# Meeting a greasy groove and a charged helix on 3-methyl-2-oxobutanoate hydroxymethyltransferase

The target is bacterial 3-methyl-2-oxobutanoate hydroxymethyltransferase, an enzyme of vitamin B5 synthesis. The site poses a split problem: oily side chains sit beside a strongly charged, polar stretch, so a binder must bury nonpolar surface and also satisfy charges and hydrogen bonds. The binder is an 87-residue helical miniprotein. Its structures and all the binding effects described here are computed, not measured, and only experiments could confirm them.

Target sequence: MAEFKIPALKKQKQRGVPIAAITAYDLFTAQLAEEAGVDFILVGDSLGNVVQGQPTTLPVTLEEIIYHTRIVMRSVRDTLVIADMPFGSFKVTADETVKNALRVFKETGCGGVKMEGADETNLQAITRLQRLGVPAMGHLGLLPQMVHTAGGYRTQGRSEKSRQRLLAEAKALQEAGVFLLILECVEAETARLITRELKIPTVGIGSGPHVDGQILVIHDALGMLRGSYPSFARTFAHLREDGVAGLKMYVDAVREREYPADAEYVRSSAKETASGTLIPPGMDENAD

Starting design: SSEENLEELEQIIKVNVRLLKQYFAAQGNQKILELSDEEIEAQVKQVIENKFGEGILDDPTDDSLEEMMVYDFFAKLVPAVLEFLNQ

Here is the predicted structure of the unmutated complex.
């Protein structure tokens, strides 16, 4: 699977065909993503927010990533699936990072892993994973809880100095062997520069249109949750509202005794009821 | 401006303090609840000064603020606070 899908992403960049990616965490979201034709699925640590209801992704465990990745892998046939390495499962040592990534890769059968950052430990781990045949996806950008300010949403790479720092980090990740780089809330012209300078594809979230593709959290893209969505995340459907409306129809139908209708349950025929051995004729109060 | 950067720094520190409290509480570390926000903030400020140099808290640069908003920075805060909690 990954042997063919990952090179195809690089070819998409070369042909100028935008990459479309989405998160998924279970049977339903994974099947929607595959049927929609996305180029890859990320089992993201965002499950802490959108599946577990936690205010931050930081507590998501390696076991939880493995659990959800196994589900998604069972749910798709032909779609590349990348598992996110959760906070604390990498950056301690390169040895520990490689062990944890191998565990995810072997136990789930996923196409590869994603890791945030370009520090020395991360680069060493990525280089070793590449040599072991475990594909790695890189990620640069903003910690999600930092997105909003009073004046809009925050971006990385706004000054020439920070732009050059991010470019150097992106180049280091490519040299270490990542097959794709996620850019989260990177200023749009900086993301353009990085995209033009790299041979591997870039996929953005909150990073403007000049990258090689886009990724969103599926719950944001489909309008599945209460509250507001990030300003950079357009909603393409209204699943929360449609779900509530559908369930209200069900509740109303139950309360009005419209559901179930005659065709929606099994009833005994008079012939089966009259078999004699099951319903004695004198059981009610009608016996004289 | 310098005033805008100081305000931004204050907000970034408050977000990091909130995230640290949420993270350690979710890990079952109840000692985090015994610390005041000011005590946690002091640890965050120490990490900032260690990384960016003395005086940064009085005159944060745009670039330093960007670097305080990423995963790698928060990852440095966690062990610093953990070490403090275990004293």
């Amino acid at each position: 699977m990954a042997e063919f899908k990952i090179p195809a992403l690089k070819k998409q960049k070369q042909r100028g065909v935008p990459i479309a990616a989405i998160t998924a965490y279970d049977l339903f979201t994974a099947q929607l993503a595959e049927e929609a034709g996305v180029d890859f699925i990320l089992v993201g640590d965002s499950l802490g927010n959108v599946v577990q209801g936690q205010p931050t992704t930081l507590p998501v465990t390696l076991e939880e990533i493995i659990y959800h990745t196994r589900i998604v892998m069972r749910s798709v046939r032909d779609t590349l699936v990348i598992a996110d390495m959760p906070f604390g499962s990498f950056k301690v040592t390169a040895d520990e990072t490689v062990k944890n990534a191998l565990r995810v890769f072997k136990e789930t059968g996923c196409g590869g892993v994603k890791m945030e950052g370009a520090d020395e430990t991360n680069l060493q781990a990525i280089t070793r994973l590449q040599r072991l045949g475990v594909p790695a996806m890189g990620h640069l950008g903003l910690l999600p809880q930092m997105v909003h300010t009073a004046g809009g949403y925050r971006t990385q790479g706004r000054s020439e100095k920070s732009r050059q720092r991010l470019l150097a980090e992106a180049k280091a990740l490519q040299e270490a062997g990542v097959f794709l780089l996620i850019l989260e809330c990177v200023e749009a012209e900086t993301a353009r520069l990085i995209t033009r300078e790299l041979k591997i594809p870039t996929v953005g979230i909150g990073s403007g249109p000049h990258v090689d593709g886009q990724i969103l959290v599926i719950h944001d893209a489909l309008g599945m949750l209460r509250g507001s969505y990030p300003s950079f995340a357009r909603t393409f459907a209204h699943l929360r509202e449609d779900g509530v409306a559908g369930l209200k129809m069900y509740v109303d139908a139950v309360r009005e005794r419209e559901y179930p209708a005659d065709a929606e349950y099994v009833r005994s025929s008079a012939k089966e009821t009259a078999s004699g051995t099951l319903i004695p004729p004198g059981m009610d109060e009608n016996a004289d | 401006s310098s005033e805008e950067n100081l305000e931004e720094l204050e907000q970034i520190i408050k977000v990091n303090v909130r995230l640290l409290k949420q993270y350690f509480a979710a890990q079952g570390n109840q000692k985090i609840l015994e610390l005041s926000d000011e005590e946690i903030e002091a640890q965050v400020k120490q990490v900032i000064e260690n990384k960016f140099g003395e005086g940064i808290l009085d005159d944060p640069t745009d670039d330093s603020l960007e670097e305080m908003m990423v995963y790698d920075f928060f990852a440095k805060l966690v062990p610093a606070v953990l070490e403090f909690l275990n004293q």

On the target, Leu58, Pro59, Phe87, Leu142, Leu143 and Met146 form the oily part, while Lys161, Arg158 and Arg165 supply positive charge. The binder's first helix and its last two (helices 4 and 5) make the contacts. The starting design is the first baseline.

## Lysine in place of Glu66

This mutation on helix 4 is expected to hurt binding badly. In the baseline, Glu66 forms salt bridges with target Arg158 and Arg165, and its side chain hydrogen-bonds to Ser162 and to the backbone of Gly157 and Arg158. Its own backbone also bonds to Gln156. The mutant has no reliable modelled pose. Lysine probably fails because it brings positive charge to two arginines. The baseline stands.

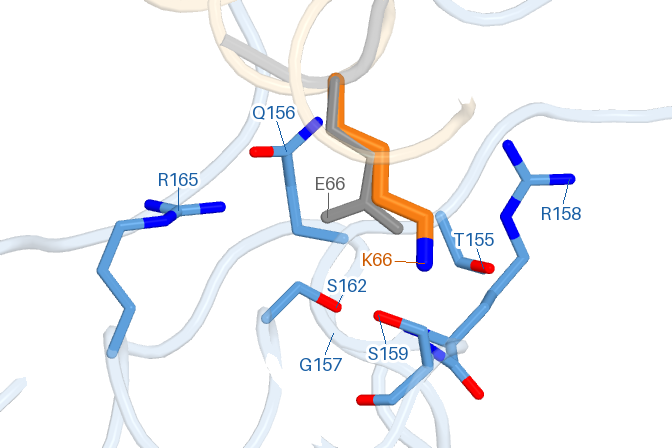
Lysine in place of Glu66 (old side chain gray, new one orange, target blue), laid onto the earlier design's pose near target residues Gln156, Arg158, Ser162 and Arg165. In every panel, a dashed line is a polar contact in that particular model; the text follows the consensus of the predictions, so the two can differ.

## Lysine in place of Glu7

Predicted binding is essentially unchanged. Residue 7, on helix 1, has no steady contact with the target either as glutamate or as lysine, so even a reversal of charge has little to act on. The one recorded difference is elsewhere: binder Glu67 no longer touches target Arg165. The baseline is kept.

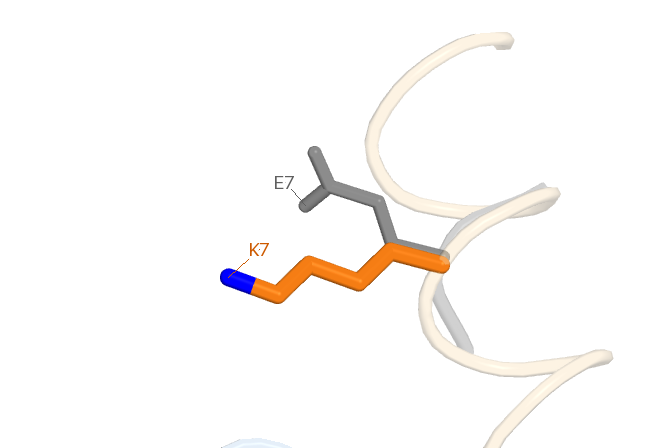
Lysine in place of Glu7, with no target residue close enough to be drawn.

## Asparagine in place of Gln22

The mutant scores level with the baseline, which stays. On helix 1, Gln22 rests against target Pro55; the shorter asparagine has only a marginal contact with Thr56. Leu19, nearby on the binder, gains contact with that same threonine, which may offset the loss.

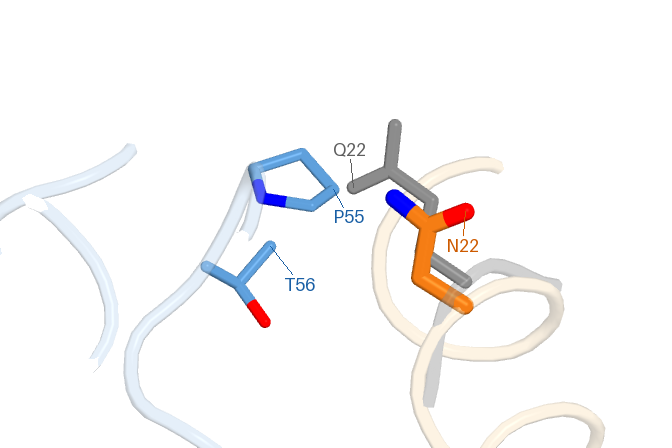
Asparagine in place of Gln22, with target residues Pro55 and Thr56.

## Threonine in place of Glu67, isoleucine in place of Ala75

Together these mutations are predicted to diminish binding, and neither is carried forward. On helix 4, Glu67 lies against target Arg165, a contact that threonine nearly loses. On helix 5, Ala75 touches Phe87; isoleucine keeps that and adds Lys91, but binder Val78 loses its own contact with Phe87. The weaker hold on Arg165 may contribute, though the pair cannot be separated.

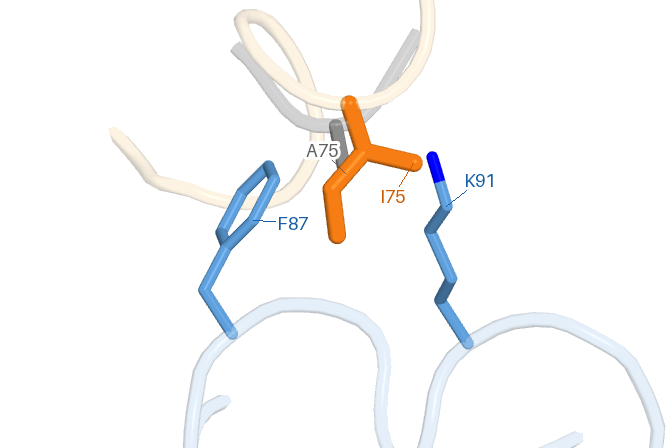
Isoleucine in place of Ala75, with target residues Phe87 and Lys91.

## Histidine in place of Met69

The modelled interaction gets weaker, so the baseline remains. Met69, at the end of helix 4, lies against target Leu142, Met146 and Arg154, and its backbone pairs with that of Leu143. Histidine keeps all of these contacts. Around it, Asp62 gains a salt bridge with Arg154, while Val15 loses Met146 and Glu66 loses a hydrogen bond to the backbone of Arg158. A more polar ring may suit this oily spot less well, but the contacts alone do not settle it.

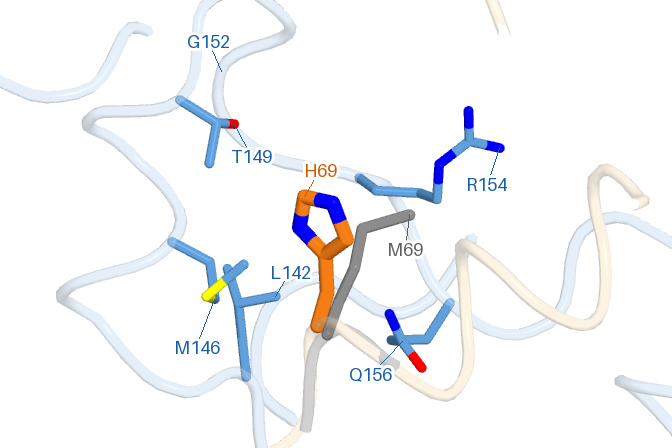
Histidine in place of Met69, with target residues including Leu142, Met146 and Arg154.

## Alanine in place of Met69

Cutting the same side chain down to alanine is expected to hurt binding severely. Methionine's contacts with target Leu142, Met146 and Arg154 are the ones at stake, and the mutant has no dependable pose from which to read replacements. Alanine is probably too small to fill the space. The baseline again carries on.

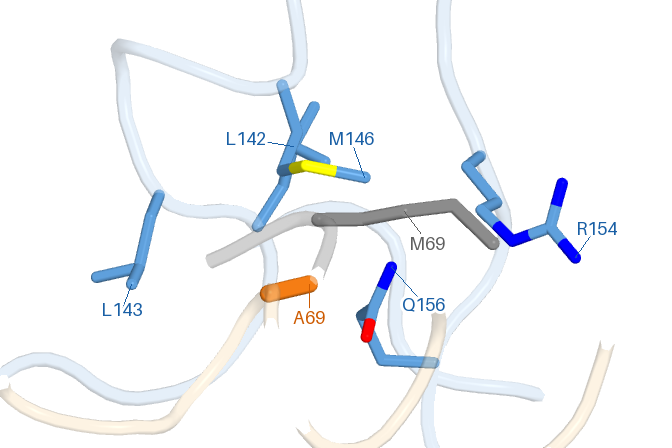
Alanine in place of Met69, with target residues including Leu142, Leu143, Met146 and Arg154.

## Aspartate in place of Glu66

This mutant scores far below the baseline and is dropped. Aspartate keeps the negative charge that Glu66 presents to target Arg158 and Arg165, yet the model finds no trustworthy placement for it. The likely problem is reach: aspartate is one carbon shorter, so charge alone does not appear to be enough here.

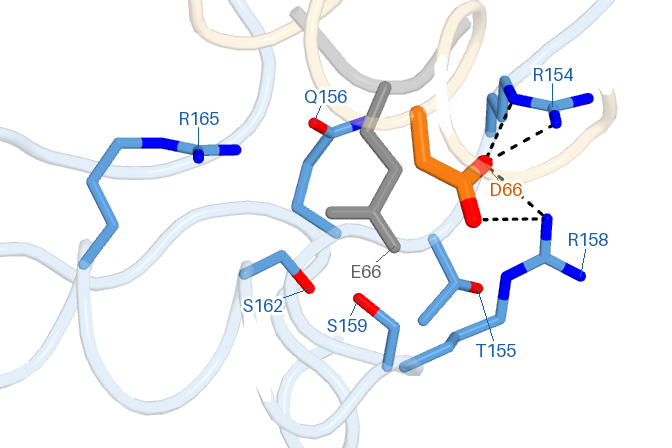
Aspartate in place of Glu66, with target residues including Gln156, Arg158, Ser162 and Arg165.

## Arginine in place of Tyr71

Predicted binding falls, and the baseline is retained. On helix 5, Tyr71 lies against target Phe87, Phe90 and Glu116. Arginine forms salt bridges with Asp45 and Glu116 and touches Leu143, but gives up both phenylalanines. The new charge pairs apparently do not repay the lost aromatic contact.

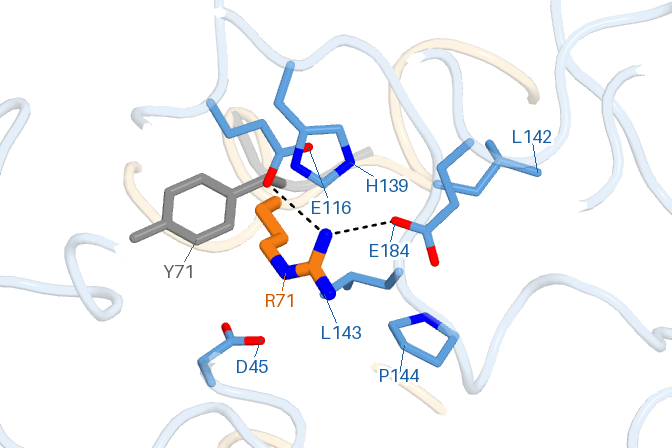
Arginine in place of Tyr71, with target residues including Asp45, Glu116 and Leu143.

## Histidine in place of Glu66, methionine in place of Val78

The double mutant is predicted to bind far more weakly, and the baseline stands. Glu66 has its salt bridges and hydrogen bonds on the polar side; Val78, on helix 5, touches target Phe87. Neither replacement is placed with confidence. Histidine lacks glutamate's full negative charge, a plausible cause of trouble beside two arginines, but the share due to methionine is unknown.

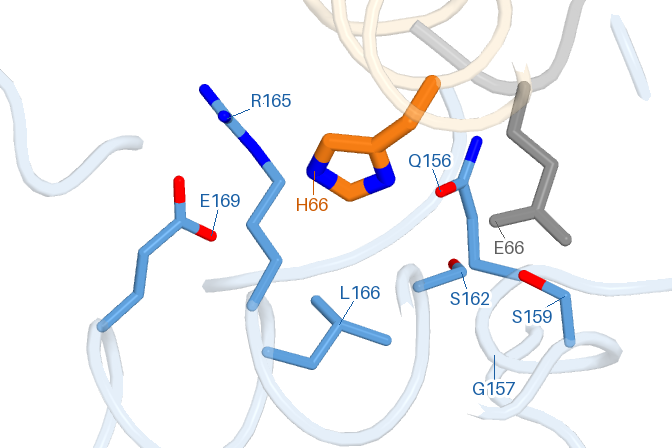
Histidine in place of Glu66, with target residues including Gln156, Gly157, Ser162 and Arg165.

## Leucine in place of Phe74

This mutation is predicted to boost binding, and the mutant becomes the new baseline. On helix 5, Phe74 touches target Leu58 and Phe87. Leucine keeps both and adds Leu143, so its smaller, branched shape may fit this pocket better. Elsewhere, binder Gln22 exchanges its contact with Pro55 for a hydrogen bond to Thr56, and Leu19 also reaches Thr56.

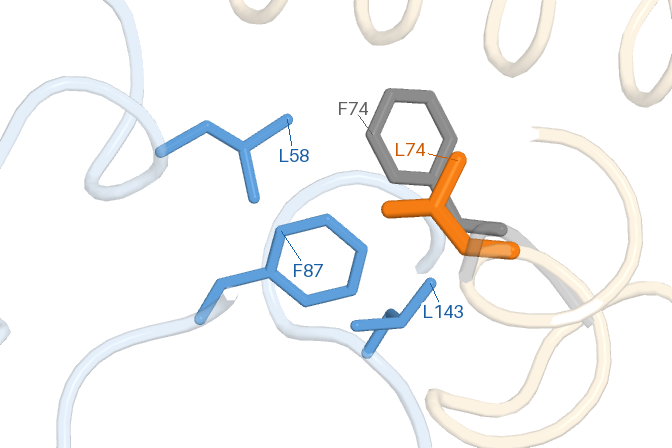
Leucine in place of Phe74, with target residues Leu58, Phe87 and Leu143.

## Isoleucine in place of Gln22, threonine in place of Val70

The pair scores above the baseline, and both mutations are carried forward. Gln22 bonds to target Thr56; isoleucine gives that up and lies against Pro59. In the loop after helix 4, residue 70 has only marginal contacts with Gly141, Leu143 and Gln156, before and after. Swapping a polar side chain for an oily one beside a proline is a reasonable explanation, but threonine's contribution is not isolated.

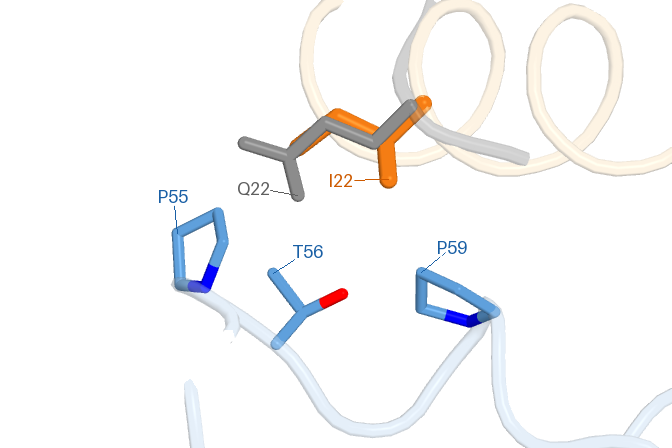
Isoleucine in place of Gln22, with target residues Pro55, Thr56 and Pro59.

## Tryptophan in place of Glu8

The modelled interaction gets weaker, and the baseline is unchanged. Glu8, on helix 1, forms a salt bridge with target Arg154. Tryptophan still touches that arginine and adds Thr149 and Tyr153, while binder Asp62 picks up a salt bridge with Arg154. Even so, the broader contact seems not to make up for losing glutamate's charge at this position.

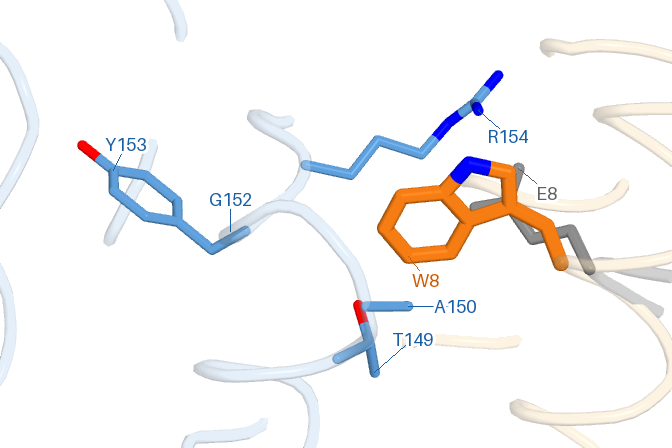
Tryptophan in place of Glu8, with target residues including Thr149, Tyr153 and Arg154.

## Phenylalanine in place of Leu19, phenylalanine in place of Tyr23

Together these helix 1 mutations are expected to hurt binding greatly, and the baseline holds. Phenylalanine at 19 keeps target Thr56, Leu58 and Gln145 but loses Leu143; at 23 it keeps Leu58 and Phe87 but loses Gly88. Ala26 also loses Pro59, and Asp63 loses Lys161. The bulkier ring at 19 may disturb the packing, but the two effects cannot be told apart.

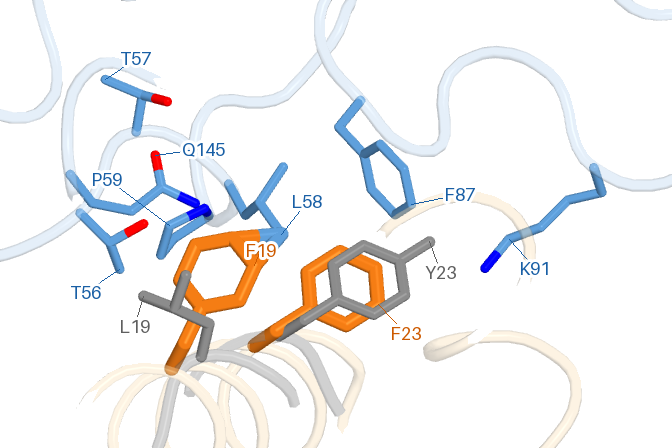
Phenylalanine in place of both Leu19 and Tyr23, with target residues including Leu58, Pro59, Phe87 and Gln145.

## Glutamine in place of Glu67

The mutant scores above the baseline and replaces it. Glutamine keeps the contact with target Arg165 that Glu67 makes, though without the charge. Neighbouring Asp63 now forms a salt bridge with Arg165 and touches Ser162, while losing a hydrogen bond to Ser159. A neutral residue 67 may leave Arg165 freer to pair with Asp63.

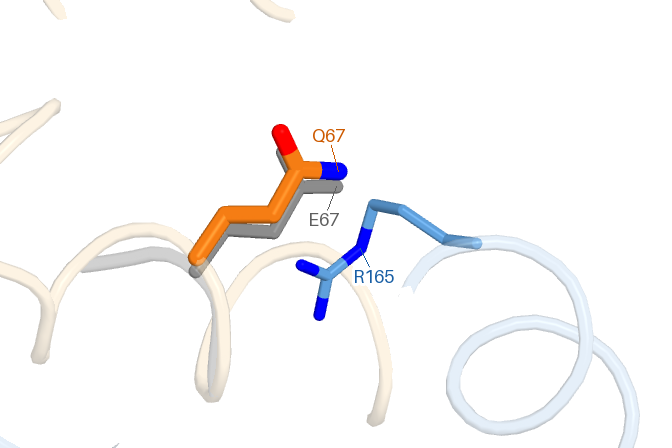
Glutamine in place of Glu67, with target residue Arg165.

## Glutamate in place of Asp72, tyrosine in place of Val78

Predicted binding drops sharply for this pair, so the baseline is kept. On helix 5, Asp72 has a salt bridge with target Lys91, a side-chain hydrogen bond to the backbone of Ala118 and contact with Gly117. Glutamate loses all three and remains near the like-charged Glu169. Tyrosine at 78 keeps Phe87 and adds Leu58. The longer acid seems the likelier culprit, but the pairing leaves that unproven.

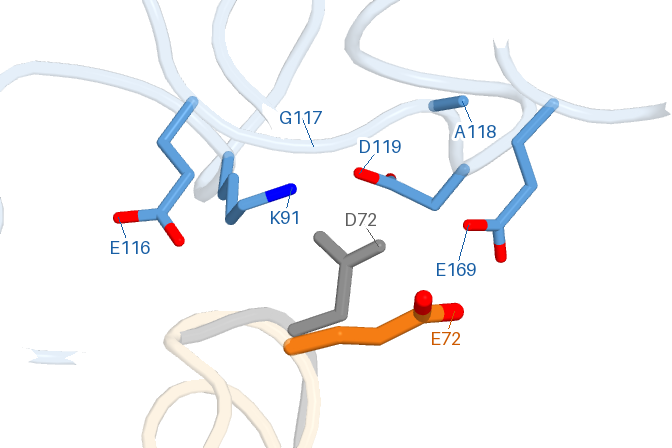
Glutamate in place of Asp72, with target residues including Lys91, Gly117, Ala118 and Glu169.

## Leucine in place of Val15, tyrosine in place of Glu66

This double mutant is predicted to bind much more weakly, and the baseline stands. At 15, on helix 1, leucine keeps target Met146 but trades Gln145 for Thr149. At 66, tyrosine still touches Gln156 and gains Leu142, Thr155 and Leu166, but loses the salt bridge with Arg165 and every hydrogen bond glutamate made. Uncharged bulk is probably a poor substitute for an acid here, although leucine's part is unresolved.

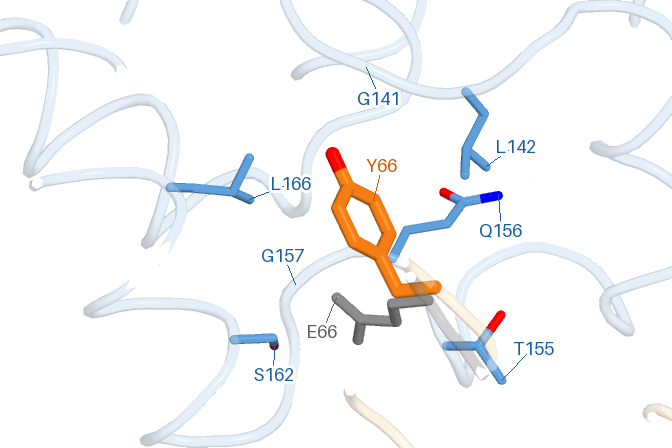
Tyrosine in place of Glu66, with target residues including Leu142, Thr155, Gln156 and Leu166.

## The final design

The best design carries leucine at 74, isoleucine at 22, threonine at 70 and glutamine at 67. It is predicted to bind far better than the starting design, with a confidently modelled interface.

Final design: SSEENLEELEQIIKVNVRLLKIYFAAQGNQKILELSDEEIEAQVKQVIENKFGEGILDDPTDDSLEQMMTYDFLAKLVPAVLEFLNQ

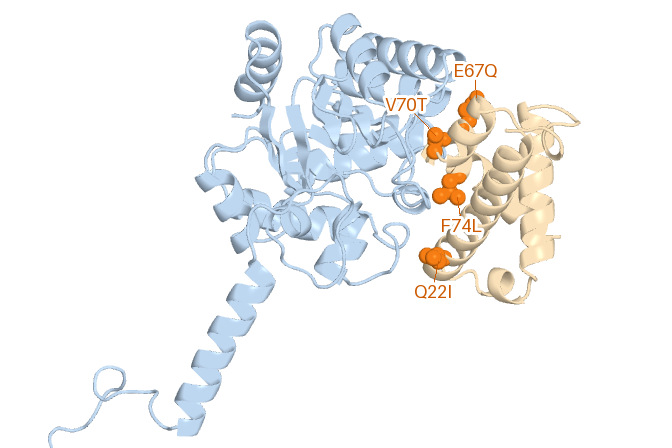
The whole final complex, with the target pale blue, the binder pale orange and the side chains that differ from the start shown as orange spheres.

## What this target wants from a binder

The predictions favor a glutamate at 66 above all, facing Arg165 and the polar loop before it. Shortening it or reversing its charge costs dearly, and histidine and tyrosine also fail, though only in company with other mutations. Position 69 favors a long, nonpolar methionine against Leu142 and Met146: histidine is worse and alanine much worse.

Around Leu58 and Phe87, leucine at 74 is favored over phenylalanine, and tyrosine at 71 over arginine. Isoleucine at 22, near Pro59, looks favorable, with the caveat that it arrived with threonine at 70. Leu19 and Tyr23 are best left alone until each is tested singly.

At the charged edges, glutamate at 8 suits Arg154 better than tryptophan does, and aspartate at 72 is the safer choice near Lys91. Next to Arg165, neutral glutamine at 67 is favored over glutamate, so more negative charge is not always better. Position 7, away from the target, tolerates change. The things to avoid are positive charge or a shortened acid at 66, lost bulk at 69, and trading oily or aromatic contact at 71 for new charge pairs.